User: The target is nitrate reductase from Hyphomicrobiales, possibly just one domain of it.

Target sequence: MLRGLFAKRAGIPDPDRVAAERVKALAASLLALPDGAEITVSEIVCLDPACPGTETVILVMPKGGKTRAAKVAAPAAEVGEPELRSALVEAGFGVGA

Starting binder: SLKDILKRVKEALLLYAEIILEKIGDKKVKKEIEKKIDEFIKKNNSIRILKRIAQALEIYLEKKKYKFDFTNFLTEVISLFIKKSQ

Backbone model:
Amino acid sequence: MLRGLFAKRAGIPDPDRVAAERVKALAASLLALPDGAEITVSEIVCLDPACPGTETVILVMPKGGKTRAAKVAAPAAEVGEPELRSALVEAGFGVGA
Amino acid sequence: SLKDILKRVKEALLLYAEIILEKIGDKKVKKEIEKKIDEFIKKNNSIRILKRIAQALEIYLEKKKYKFDFTNFLTEVISLFIKKSQ
Repeated sequence: MLRGLFAKRAGIPDPDRVAAERVKALAASLLALPDGAEITVSEIVCLDPACPGTETVILVMPKGGKTRAAKVAAPAAEVGEPELRSALVEAGFGVGA
Repeated sequence: SLKDILKRVKEALLLYAEIILEKIGDKKVKKEIEKKIDEFIKKNNSIRILKRIAQALEIYLEKKKYKFDFTNFLTEVISLFIKKSQ
């Protein structure tokens, strides 16, 4: 939180937002969504040493359709196309070639 | 329309709540939260009420060692659909 606030004031992009926007753009490129669909990318952070850590959730909100979530067991900065493609397929999305 | 935006915001909030509550394995809290969200939205259709529910959920989940900024998430979702409704 404070890190991102300082980066924005100094004109430096917030690293957490940059990673989320990269994953959002990648998901948009893999999905053939109709106009008006929106995508959000967020991280769920577990602070307990016994839990699996950070997970990235991609929320896909098609216009007029059901909202669905794809999940990757990694921080957003570590999400690549193979991991994201697999997560989108598991969530029931058709992904492009 | 505002009604369509509230429907989308409700849908997003419930999906994120479900994802996190299943991770902590508390099916009773999951059902209670879903019921309260549905009840409040049916009665009031108010973004302010959704934000208050999100804040309460955020506090509960931090006690369970899960960190997620539900308030910021809701603000982002609302912003996306307000632009589309113009």

Advisor: Every structure and outcome here is a model's prediction, plausible but unverified by experiment.

User: Does the candidate with R to K at position 8 bind worse than the reference, our best design so far?

Advisor: No, it is predicted to be equivalent, so the reference stays. In the binder's first helix, K8 hydrogen-bonds to the backbone of target P62 and G65 just as R8 does, and adds packing against target K63. Either long, positive side chain seems to serve this loop.

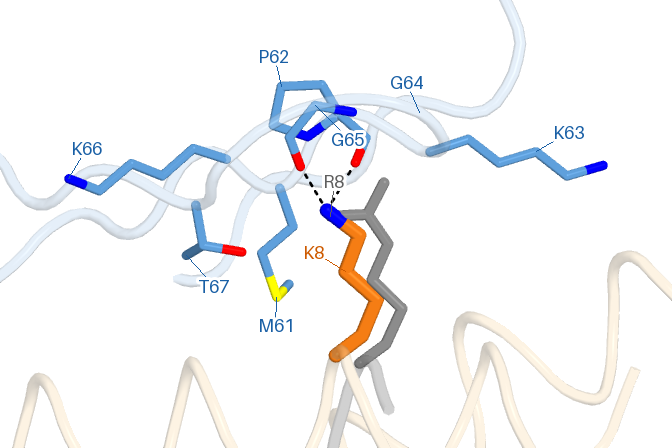
R to K at position 8 near target P62, K63 and G65, with the old side chain gray, the new one orange and target residues blue. Each close-up shows one of several predicted models, with close polar atoms joined by dashes; the discussion ignores those that don't recur across predictions.

User: Can I order R to F at position 8 without losing binding?

Advisor: No, predicted binding drops, and the edit is discarded. Phenylalanine cannot donate arginine's hydrogen bonds to the target backbone, but the model finds no reliable placement for this candidate, so the cause is uncertain.

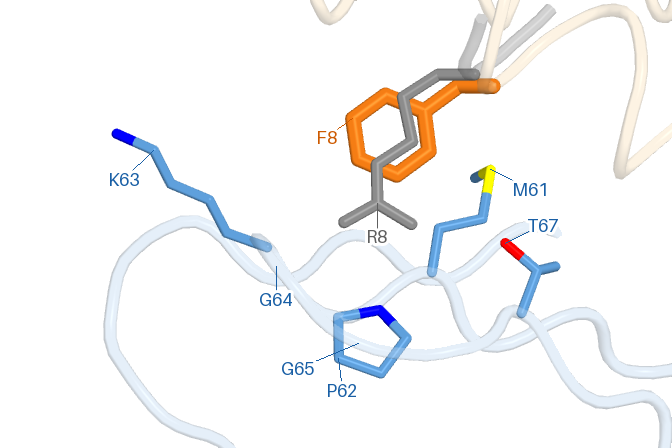
R to F at position 8, with target P62 and G65.

User: How's binding affected by L to T at position 15?

Advisor: Positively, in the prediction, making this the new reference. L15 in the first helix lies against target L59, T67, R68 and A69, while the smaller threonine keeps only L59 and T67. Binder R8 trades its backbone hydrogen bond from target G65 to M61, so less bulk may let the helix settle differently.

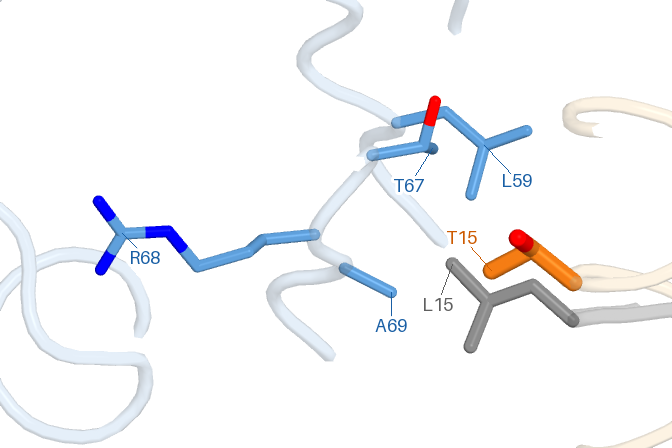
L to T at position 15, with target L59, T67, R68 and A69.

User: Tell me whether V to A at position 77 gains or loses affinity.

Advisor: It gains predicted affinity and is carried forward. V77 in the fourth helix only grazes target T40, and alanine makes no lasting contact. Binder Y16, however, gains hydrogen bonds to T40, including its backbone, suggesting that trimming the valine makes room for them.

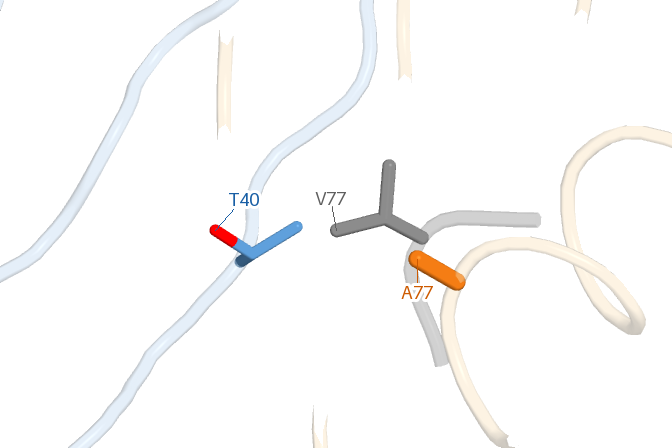
V to A at position 77, with target T40.

User: Is binding worse with R to W at position 8, K to R at position 65 and Y to L at position 66 together?

Advisor: Yes, it is predicted to be far worse, so none is kept. W8 replaces backbone hydrogen bonds to target G36 and M61 with packing on M61 and K63. In the binder's loop, R65 preserves lysine's contacts, while L66 keeps target C46 but loses I44. Binder Y16 also loses backbone hydrogen bonds to target T40 and V57. No single edit can be blamed.

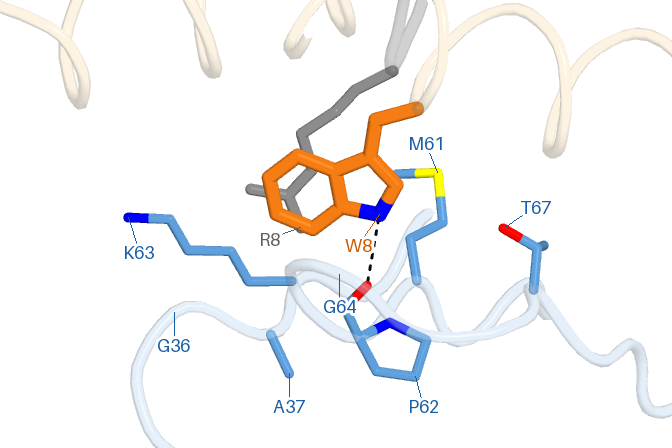
R to W at position 8, with target G36, M61 and K63.

User: Can I order T to K at position 15 without losing binding?

Advisor: Yes, binding is expected to hold steady, and the reference keeps threonine. Both residues rest against target L59, lysine presumably using its hydrocarbon stem, although binder Y16 loses its hydrogen bond to target V57. Tolerance of such a long residue suggests that size alone doesn't explain threonine's advantage over leucine.

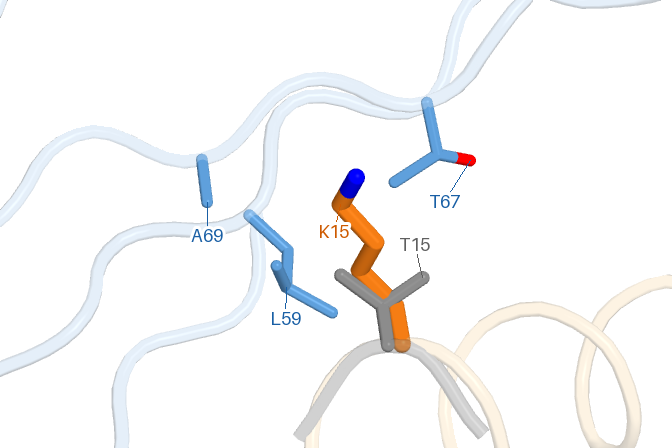
T to K at position 15, with target L59, T67 and A69.

User: How's binding affected by combining R to Q at position 8, A to K at position 12 and F to Y at position 68?

Advisor: Very negatively, the model predicts, and all are dropped. In the reference, R8 bonds to the target backbone, A12 sits against target M61, and the loop's F68 covers target S42, E43 and I44. Lysine might crowd M61, or tyrosine's hydroxyl might fit poorly, but without a trustworthy modelled complex these remain guesses.

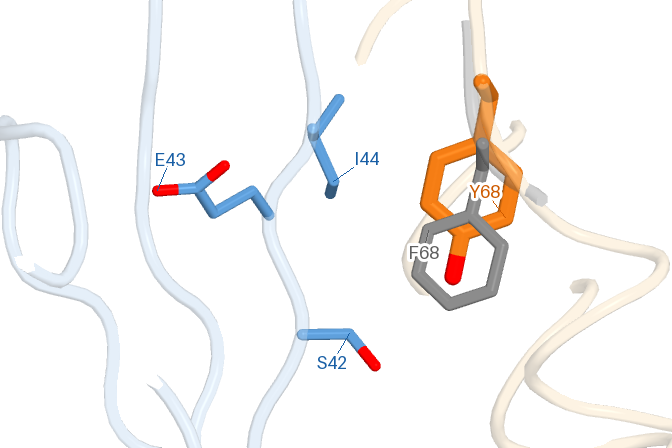
F to Y at position 68, with target S42, E43 and I44.

User: Tell me whether F to Y at position 81 gains or loses affinity.

Advisor: It loses predicted affinity, so phenylalanine stays. F81 in the fourth helix touches target E38 and M61, whereas tyrosine keeps only E38. Binder Y16 also loses its bond to the backbone of target T40. The added hydroxyl may be unwelcome beside the nonpolar methionine.

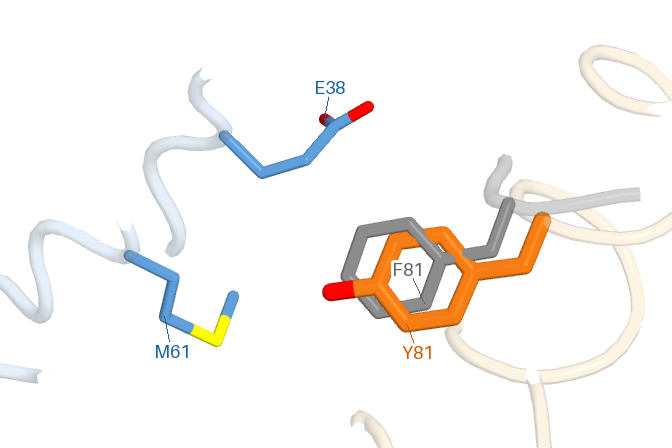
F to Y at position 81, with target E38 and M61.

User: Is binding worse with R to W at position 8 plus F to L at position 73?

Advisor: No, it is predicted to be better, and the pair enters the reference. W8 gives up arginine's backbone hydrogen bonds and spreads across target E38, T40 and M61. In the fourth helix, L73 only brushes target T40, where F73 packs, and binder E76 gains a hydrogen bond to T40. The smaller leucine may make room for tryptophan, though neither edit can be credited alone.

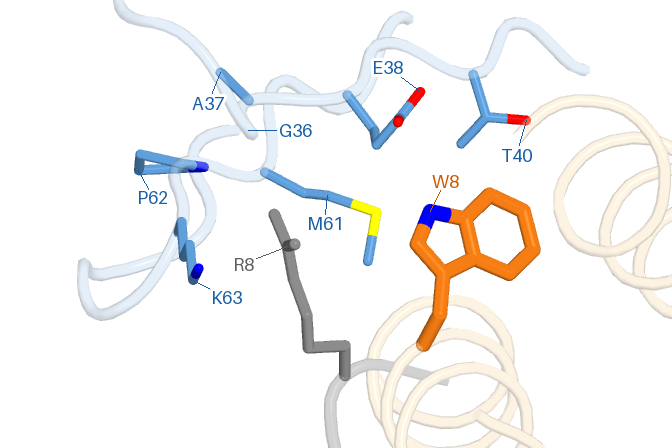
R to W at position 8, with target E38, T40 and M61.

User: Can I order K to A at position 10, K to R at position 67 and N to Y at position 72 together without losing binding?

Advisor: Yes, binding is expected to improve, and all three carry forward. Neither residue at position 10 holds a target contact. In the loop, R67 retains the backbone-to-backbone hydrogen bond with target V45 and adds packing on L47. In the fourth helix, Y72 reaches target R17, which asparagine doesn't. Either added contact could help, even as binder E11 loses its hold on target M61 and T67.

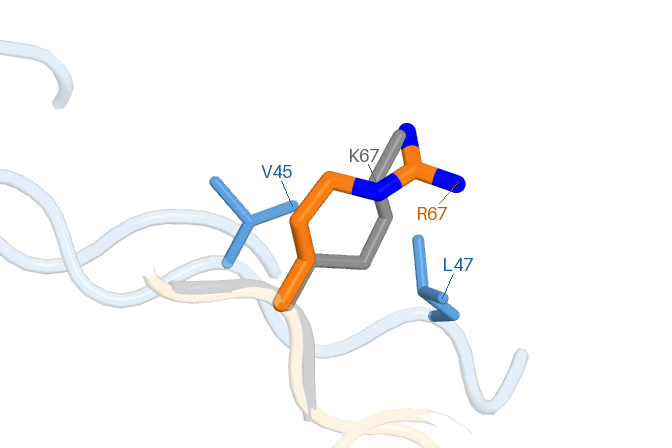
K to R at position 67, with target V45 and L47.

User: How's binding affected by Y to R at position 72?

Advisor: It isn't, really, in the prediction, so tyrosine stays. The ring lies against target R17, while arginine only skims target R17 and V41. That packing therefore seems dispensable.

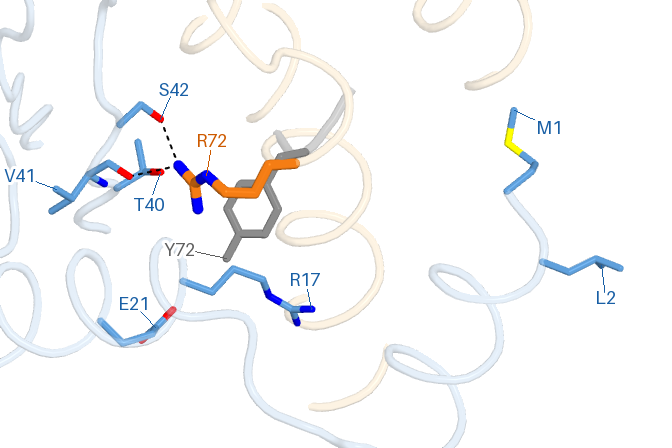
Y to R at position 72, with target R17 and V41.

User: Tell me whether K to R at position 65 gains or loses affinity.

Advisor: Neither; predicted affinity is about the same, and lysine stays. Both bond backbone-to-backbone with target L47 and pack against L47 and D48. Arginine adds a salt bridge to D48, perhaps too exposed to water to help. This casts suspicion for the earlier large drop on Y to L at position 66, or that combination, although the reference has since changed.

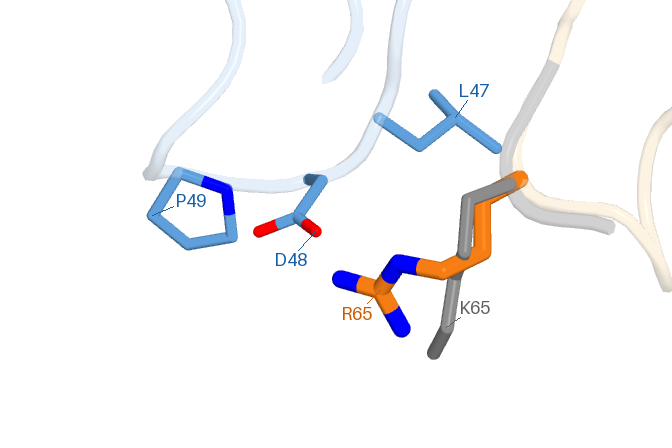
K to R at position 65, with target L47 and D48.

User: Is binding worse with E to N at position 11?

Advisor: No, it is modelled as equivalent, leaving the reference unchanged. E11 in the first helix now has only glancing contact with target M61 and T67, and asparagine just grazes M61. There seems little to lose by removing the charge.

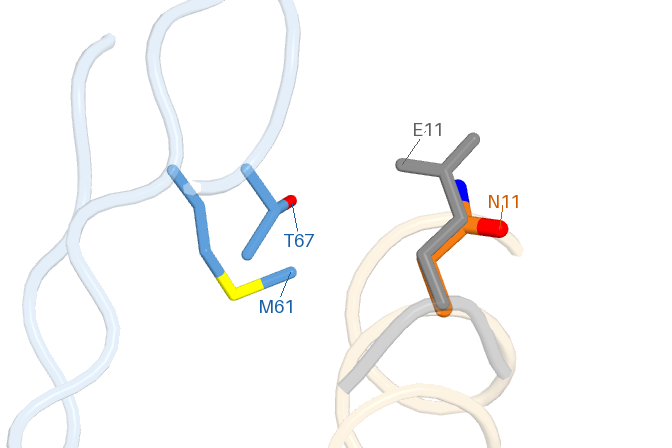
E to N at position 11, with target M61 and T67.

User: Can I order K to R at position 23 without losing binding?

Advisor: Yes, predicted binding holds steady, and the reference keeps lysine. Either residue forms a salt bridge from the first helix to target E55. Arginine also comes close to the positive target K71, with no evident net cost.

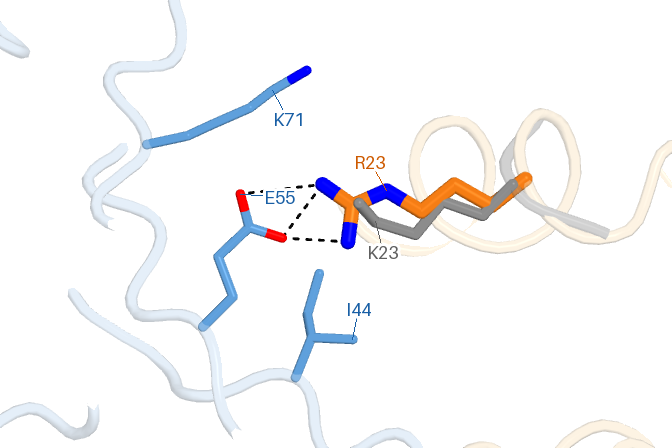
K to R at position 23, with target E55 and K71.

User: How's binding affected by L to I at position 80?

Advisor: Hardly at all, by the prediction, so leucine remains. Both of these similarly sized nonpolar residues pack from the fourth helix against target E38, which appears indifferent to their branching.

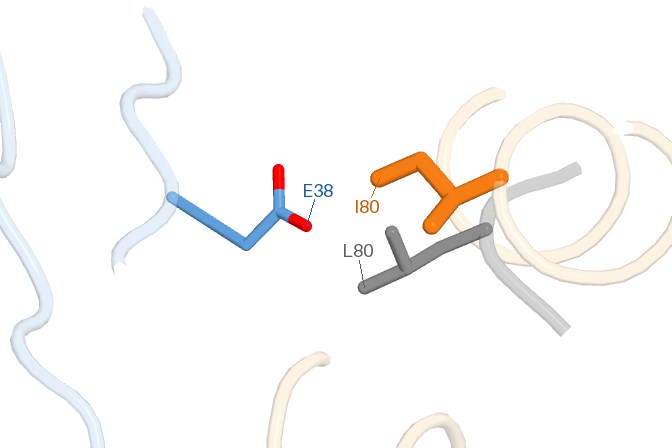
L to I at position 80, with target E38.

User: Tell me whether Y to M at position 16 gains or loses affinity.

Advisor: It loses predicted affinity and is not adopted. Y16 in the first helix hydrogen-bonds to the backbone of target T40, S42 and V57 while packing on S42, V57 and L59. Methionine packs on target I44, V57 and L59 but makes none of those bonds, and the binder shifts. Nonpolar contact alone seems insufficient here.

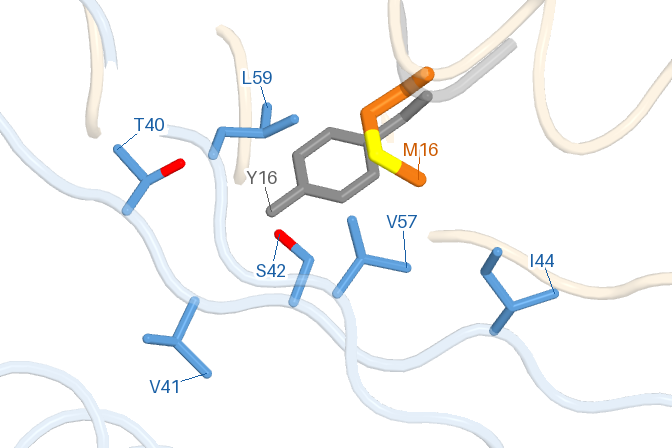
Y to M at position 16, with target T40, S42, I44, V57 and L59.

User: Which design is best overall, and what does this target want?

Advisor: The best is the current reference, predicted to bind far better than the start, with a confidently modelled interface. It carries W8, A10, T15, R67, Y72, L73 and A77.

Final binder: SLKDILKWVAEALLTYAEIILEKIGDKKVKKEIEKKIDEFIKKNNSIRILKRIAQALEIYLEKKKYRFDFTYLLTEAISLFIKKSQ

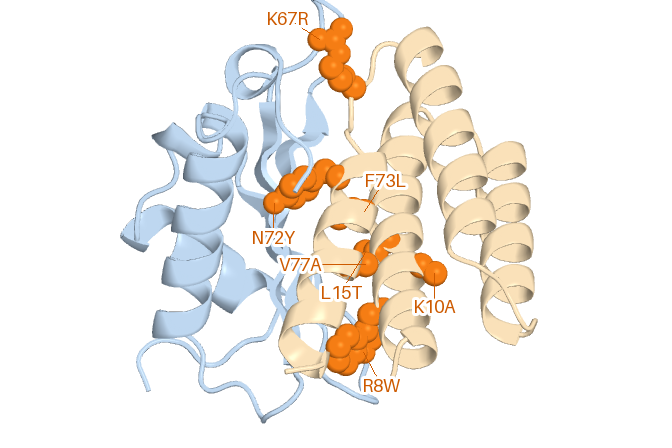
The whole final complex, with the target pale blue, the binder pale orange and side chains that differ from the start as orange spheres.

The predictions favor covering the target's strands with a mix of packing and backbone hydrogen bonds. Binder position 16 wants tyrosine, which supplies both. The binder's loop pairs through its backbone with target V45 and L47, accepts lysine or arginine at 65, and sets aromatic Y66 and F68 against target I44, joined by binder I19 and I20. Positive residues at binder 23 and 84 meet target E55 and E38.

They also favor threonine or lysine over leucine at binder 15, alanine at 77, and tryptophan at 8 when paired with leucine at 73. Positions 11, 72 and 80 tolerate the replacements tried. They disfavor methionine at 16, tyrosine at 81 and phenylalanine alone at 8. Lysine at 12, leucine at 66, tyrosine at 68 and glutamine at 8 deserve caution, though each fares badly only in a combination that hides its own effect.